The starting design was a 124-residue nanobody (VHH) against desulfoferrodoxin from Clostridia. All structures and all effects on binding were predicted by computer, and none was measured.

Target sequence: MVSFYRCELCGNIVGLIKNGGGQLVCCGKHMTKLDANSTDAAQEKHVPLAERKDDKIYVKVGSAEHPMADEHYIEWIAVVTEKGTERVSLSPGEKPEAVFVDKGKATVYAYCNLHGLWKIEI

Starting design: QVQLVETGGGLVQPGGSLRLSCTASGFTFEYFGMNWVRQAPGKGLEWLSGISGPRGAKSYADSVKGRFTISRDNAKNTLYLQMNSLQPDDTAVYFCAREKGPHIRETVEGLEYWGQGTQVTVSS

Structure prediction before any mutation:
């Protein structure tokens, strides 16, 4: 399992692959552990939708399409399985979608630059 | 068009308080990190405080820590600076300034949008 952390000053995001019990620090301050689905924002625009088809996972964010404006967009989508992690970066103006190879049971994450981390289990 | 307008400046006696406001328009206010900067007479720009867009994380220069409090009201597109325990050395023009993105960098370098400023004068 991968945990995501963010620096609230500079915006660095890291994925913690192994939890050794230490504390993550960036810009002189403890990084914030991102709790998926914890922000008070529209779930229908942020929780990823995923469909398995032809050995692939098709992801869109969300059941109502999320904005992809310069100042408000989905920055990336990630799929985490027992065997690893795959991440697709997105830019403003793209559709909030991605396609992954289906490698079994997965957690699908989407990250909104204003509203944080969101997920679904599949 | 991006606009930033500061208000709330004025004359105050040493030890007094003022609350500055910065009203923003022409952009999605809640996305951007926002800063307060001042310029004392004959001096350069001094970064004072910043507040991030996404989480409202706050940072302060050592010269104002404990006396000044930054805050924002995203529903009103307004940035605030509460200034307490003002001293003559706090006399300056105070500006609000927008980051290029959502995070604060604790510097005046690279700030691209500024208000016109509001004068704060601290004297007996």
């Amino acid at each position: 399992m991968v945990s995501f952390y963010r620096c609230e000053l500079c915006g660095n995001i890291v994925g913690l692959i192994k939890n050794g019990g230490g504390q993550l620090v960036c810009c002189g301050k403890h990084m914030t552990k991102l709790d998926a689905n914890s922000t008070d924002a529209a779930q229908e625009k942020h929780v990823p939708l995923a469909e398995r088809k032809d050995d692939k996972i098709y992801v869109k964010v969300g059941s109502a399409e999320h904005p992809m404006a310069d100042e408000h967009y989905i920055e990336w989508i990630a799929v985490v399985t027992e065997k690893g992690t795959e991440r697709v970066s997105l830019s403003p103006g793209e559709k909030p979608e991605a396609v992954f190879v289906d490698k079994g049971k997965a957690t699908v994450y989407a990250y909104c630059n204003l509203h944080g981390l969101w997920k679904i289990e599949i | 068009q991006v606009q930033l307008v500061e208000t709330g400046g004025g004359l105050v006696q040493p030890g007094g308080s003022l609350r500055l406001s910065c009203t923003a328009s022409g952009f999605t206010f809640e996305y951007f990190g926002m800063n307060w900067v001042r310029q004392a007479p004959g001096k350069g720009l001094e970064w004072l405080s910043g507040i991030s867009g996404p989480r409202g994380a706050k940072s302060y220069a050592d010269s104002v820590k404990g006396r000044f409090t930054i805050s924002r009201d995203n529903a009103k597109n307004t940035l605030y600076l509460q200034m307490n325990s003002l001293q003559p050395d706090d006399t300056a023009v105070y500006f609000c300034a927008r980051e290029k993105g959502p995070h604060i960098r604790e510097t005046v370098e690279g700030l691209e949008y500024w208000g016109q400023g509001t004068q704060v004068t601290v004297s007996s």

Residues were numbered sequentially along each chain, without an antibody numbering scheme. All three binding loops of the nanobody reached the target, mostly at its own loops. In CDR1, T28 hydrogen-bonded to target E71, Y31 and F32 rested against that same glutamate, and E30 and Y31 met target L114. In CDR2, R55 and A57 lay against target E8, with R55 also touching the like-charged target R6. In CDR3, H103 covered target C10 and G11, while I104 leaned on target L9 and formed a backbone-to-backbone hydrogen bond with it. This design served as the first running best.

## Candidate 1: R55P

If tested, R55P was expected to come out behind the running best. Binder R55 in CDR2 had sat near the positive charge of target R6, but it had also touched the acidic target E8. Proline removed both the charge and the long side chain, and it restricted the backbone. The variant had no reliable placement, so losing the E8 contact was only a possible cause. R55 stayed.

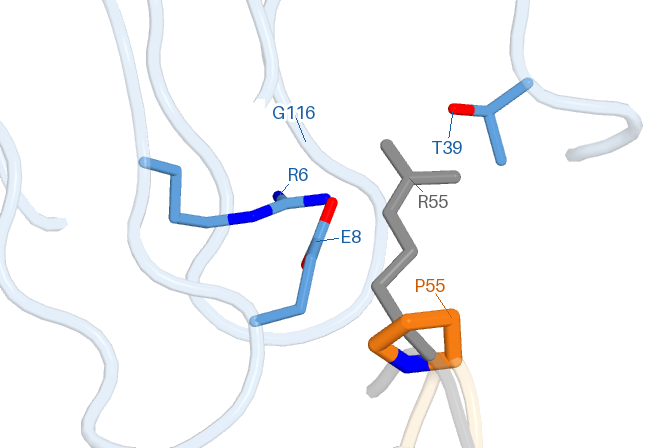
R55P near target R6 and E8, with the old side chain in gray, the new one in orange and target residues in blue. Throughout, dashed lines are the polar contacts of just the one model drawn; the description keeps to bonds found in a majority of the models.

## Candidate 2: Y31F and R55P

When Y31F and R55P were modeled together, the complex was destabilized relative to the running best. Binder Y31 had lain against target E71 and L114, and phenylalanine kept its ring without the hydroxyl. The new contacts could not be established. Because R55P had already fared worse alone, this pair said little about the hydroxyl, and neither substitution was kept.

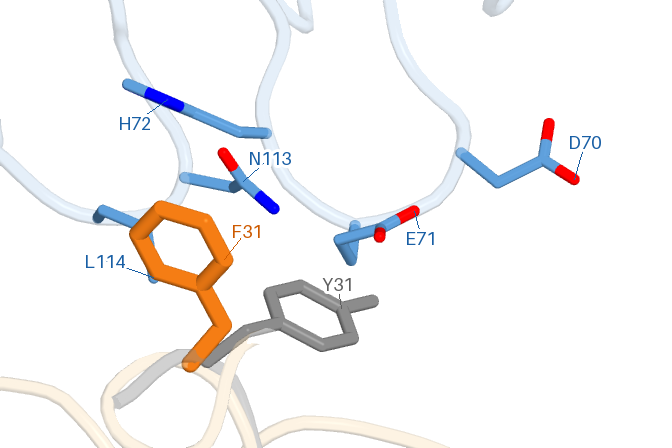
Y31F, laid onto the earlier design's pose, near target E71, H72 and L114.

## Candidate 3: I104R

The model suggested that I104R left affinity lower than before. Binder I104 in CDR3 had met target L9 through both side chain and backbone. Arginine could in principle make the same backbone bond, but its charged tip was probably a poor partner for leucine. No trustworthy binding geometry emerged, and I104 was retained.

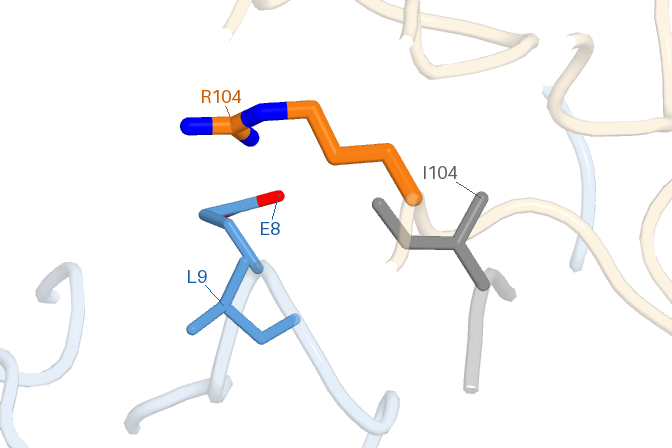
I104R beside target E8 and L9.

## Candidate 4: T28N and H103Y

The variant with T28N and H103Y was predicted to bind about as well as the running best. Binder Y103 kept the histidine's contacts with target C10 and G11 and added target L9, which binder S59 now also touched. In CDR1, N28 made no lasting contact where threonine had hydrogen-bonded to target E71, and binder F32 lost E71 too. Gains in one region may have offset losses in the other. The pair was not carried forward.

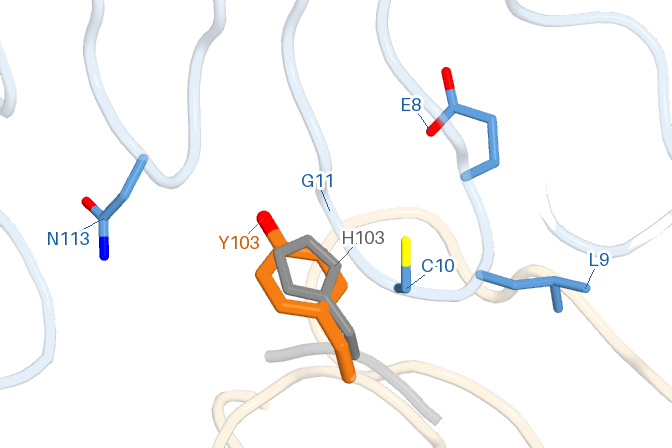
H103Y among target E8, L9, C10 and G11.

## Candidate 5: P54Y and I104N

With P54Y and I104N, predicted binding weakened. Binder P54 in CDR2 had only grazed target N113 and L114, and tyrosine added bulk there while freeing the backbone. Asparagine put a polar amide where binder I104 had offered target L9 a hydrocarbon surface. The variant's position was uncertain, and either change could have been responsible. Both were dropped.

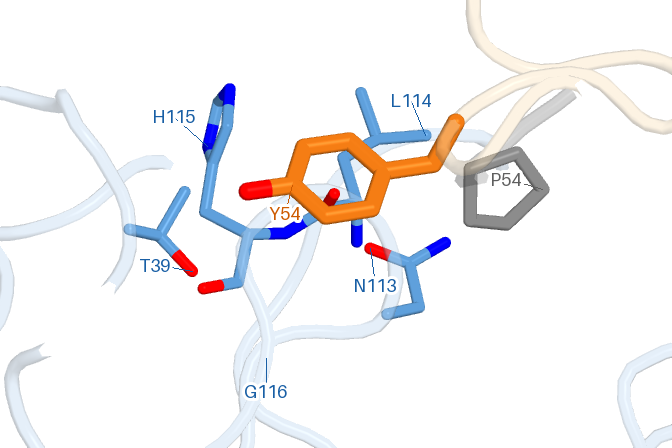
P54Y, superimposed on the earlier design's pose, near target N113, L114 and H115.

## Candidate 6: A57Y and H103Q

Given A57Y and H103Q, the binder was expected to engage the target less readily than the running best. A large ring replaced the small binder A57 next to target E8, while a flexible amide replaced the binder H103 ring over target C10 and G11. Crowding at the first site and lost ring packing at the second were both plausible, but there was no dependable structure to distinguish them. The starting design remained the running best.

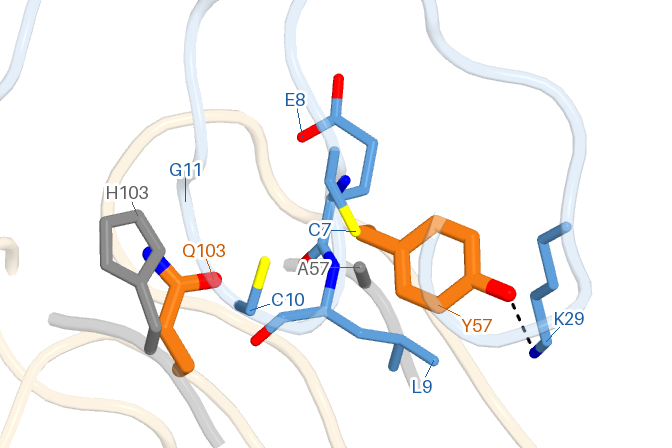
H103Q and A57Y with target E8, L9, C10, G11 and K29.

## Candidate 7: S52Y and P54A

In a test, S52Y with P54A would be expected to trail the running best. Both CDR2 residues had been marginal contacts, with S52 brushing target E8 and P54 brushing target N113 and L114. Such light contacts did not explain the result, and the variant could not be placed with confidence. Added bulk or an altered loop shape may have mattered. Neither substitution was retained.

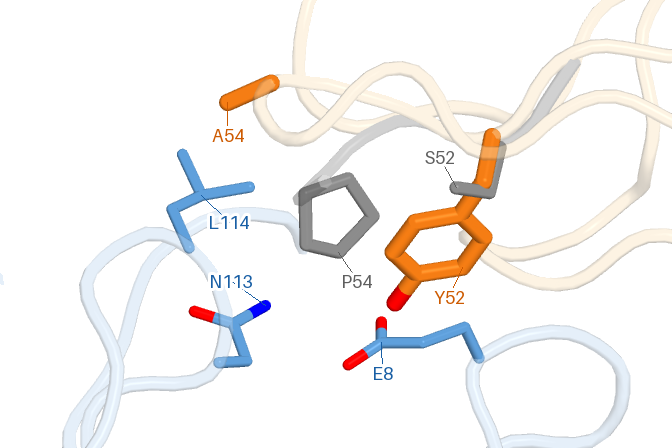
S52Y and P54A, laid onto the earlier design's pose, near target E8, N113 and L114.

## Candidate 8: H103Y

When H103Y was modeled alone, the complex was stabilized. Where histidine had covered target C10 and G11, binder Y103 extended across E8 and L9 as well, suggesting that the larger aromatic side chain suited this stretch. Binder S59 gained contact with target L9. Meanwhile, binder T28 lost its hydrogen bond to target E71, and binder R55 lost its packing against target E8, although the two were linked by a salt bridge.

Comparison with candidate 4 implied that T28N had canceled the benefit there. The T28 hydrogen bond was absent in both variants, so the F32 contact, preserved here, was the likelier difference. H103Y was carried forward as the new running best.

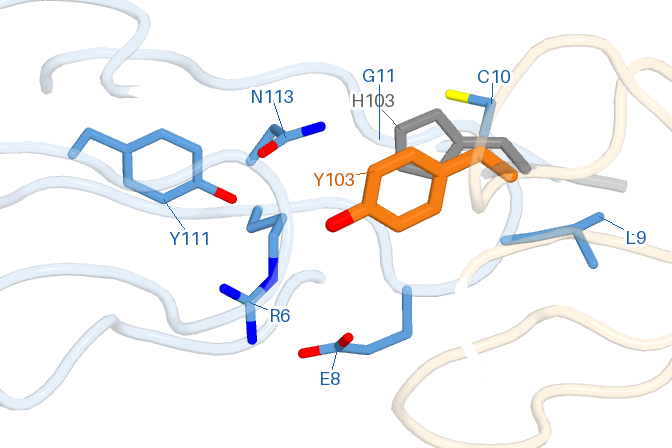
H103Y with target R6, E8, L9, C10, G11 and Y111.

## Candidate 9: F32Y

According to the model, F32Y left affinity below that of the new running best. Binder F32 in CDR1 had rested against target E71, and tyrosine added only a hydroxyl. That group may have lacked room or a hydrogen-bonding partner, but the predicted arrangement was too uncertain to tell. F32 stayed.

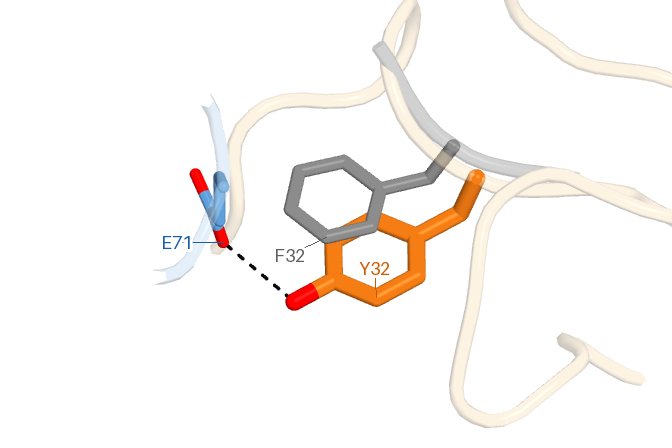
F32Y beside target E71.

## Candidate 10: Y31R and A57W

The variant with Y31R and A57W was predicted to bind far less tightly than the running best. Arginine offered a charge complementary to target E71 but removed the binder ring that had lain against E71 and L114. Tryptophan added considerable bulk where binder A57 now fitted against target E8 and L9. With no settled binding mode, the loss could not be assigned to either change, and both were discarded.

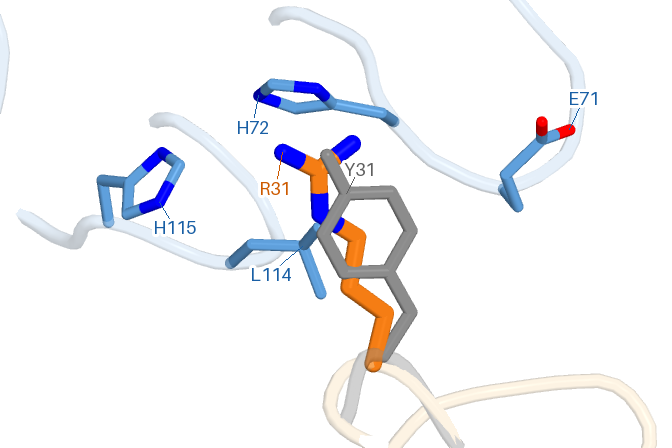
Y31R, overlaid on the earlier design's pose, near target E71, H72 and L114.

## Candidate 11: R55S and S59R

With R55S and S59R, computed binding weakened sharply. Serine could not supply the salt bridge from binder R55 to target E8, and arginine put a long, charged side chain where binder S59 had touched target L9. The variant's own contacts were unresolved. As in candidate 1, removing the like charge near target R6 brought no net benefit, although the second substitution clouded the comparison. Neither was kept.

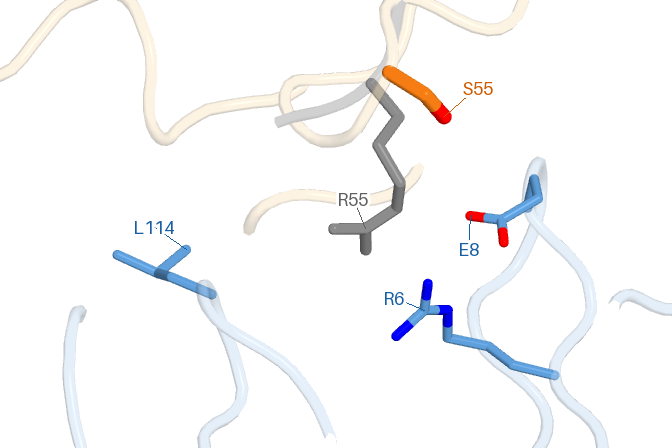
R55S, laid onto the earlier design's pose, near target R6, E8 and L114.

## Candidate 12: F32V

Carrying F32V, the binder was predicted to engage the target far less readily than the running best. The short, branched valine probably could not replace the surface that the binder's ring had presented to target E71, though no reliable complex was obtained. Together with F32Y, this suggested a preference for an unmodified phenyl ring. F32 was again retained.

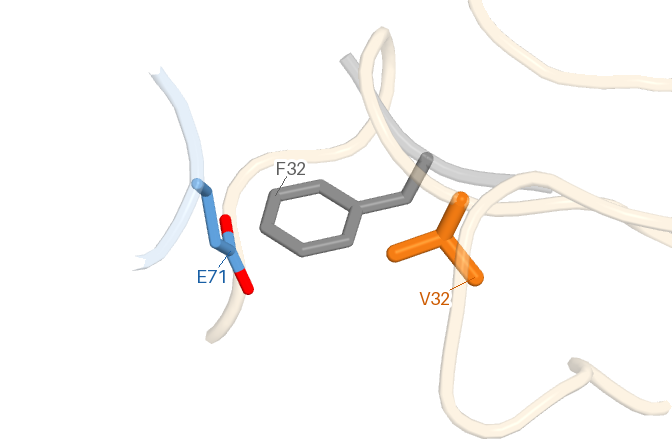
F32V beside target E71.

## Candidate 13: S52T and K58T

If tested, S52T with K58T was expected to come out far ahead of the running best. Binder S52 had only skimmed target E8, whereas T52, with its extra methyl group, packed against target L9. Binder K58 had scarcely reached target L9 and K29, whereas T58 made a backbone hydrogen bond to K29. Removing a positive charge near that lysine may have eased the approach. Neither CDR2 substitution was examined alone, so the gain belonged to the pair. Both joined H103Y in the running best.

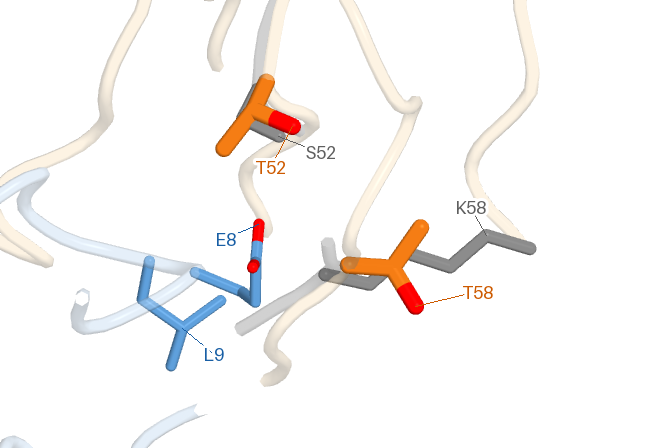
K58T and S52T with target E8 and L9.

## Candidate 14: I104D

When I104D was modeled, the complex was strongly destabilized relative to the running best. Aspartate replaced the binder's hydrophobic contact against target L9 with a short, charged group that would be costly to bury. The variant had no well-defined position, leaving the fate of the backbone hydrogen bond unknown. Since both charges had now fared worse here, a need for nonpolar packing was the simplest inference. I104 stayed.

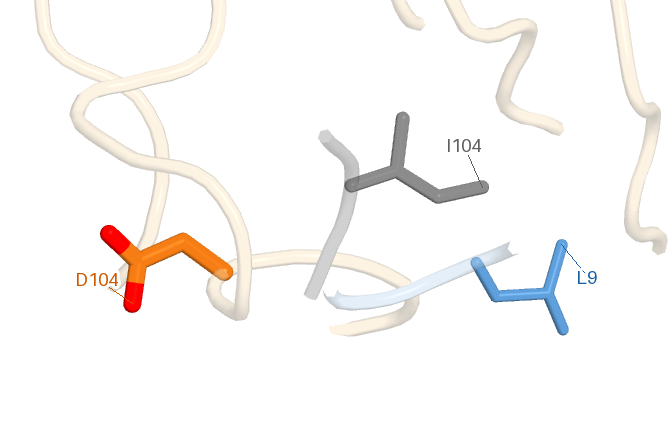
I104D, superimposed on the earlier design's pose, beside target L9.

## Candidate 15: E106M

The model suggested that E106M left affinity higher than before. Binder E106 in CDR3 had made only glancing contact with target L9 and C27, while methionine settled against both. A flexible, nonpolar side chain probably suited the leucine and cysteine better than a carboxylate had. Binder Y103 also gained contact with target R6. E106M was carried forward.

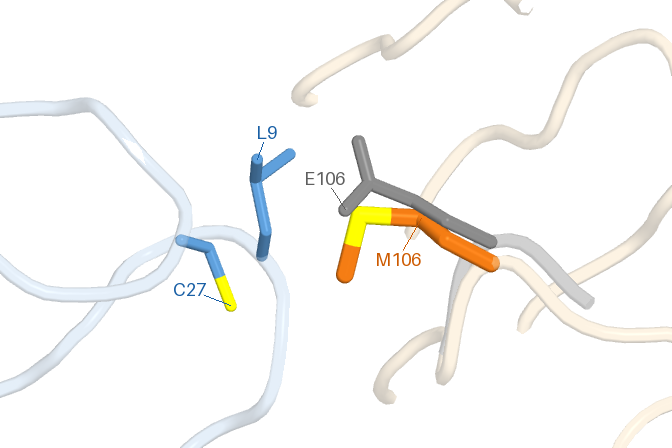
E106M with target L9 and C27.

## The final design

Candidate 15 was the best of the series. It carried S52T, K58T, H103Y and E106M, had a confidently modeled interface, and was predicted to bind far better than the start.

Final sequence: QVQLVETGGGLVQPGGSLRLSCTASGFTFEYFGMNWVRQAPGKGLEWLSGITGPRGATSYADSVKGRFTISRDNAKNTLYLQMNSLQPDDTAVYFCAREKGPYIRMTVEGLEYWGQGTQVTVSS

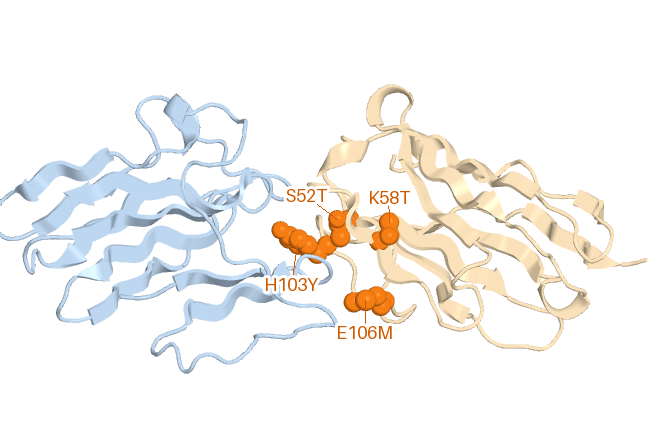
The whole final complex, with the target in pale blue, the binder in pale orange and the side chains that differ from the start as orange spheres.

## What the predictions favored

The predictions favored surrounding target L9 with uncharged side chains. Binder T52 and S59 supplied small ones from CDR2, while I104 and M106 supplied hydrophobic ones from CDR3, with I104 also bonding to the L9 backbone. Tyrosine was preferred at binder position 103, where it covered target R6 and E8 through G11 and, in the final model, hydrogen-bonded to target Y111.

Around that center, the favored design used binder R55 for a salt bridge to target E8, a small A57 against the same glutamate, and a neutral T58 with a backbone hydrogen bond to target K29. The rings of binder Y31 and F32 lay against target E71, while binder Y31, P54 and P102 met target L114.

Single substitutions argued against either charge at binder position 104, proline at 55, and tyrosine or valine in place of F32. Large aromatics at binder positions 52, 54 and 57 and arginine at 31 or 59 also appeared in designs predicted to bind more weakly, but only alongside other changes, so the case for avoiding them was less certain.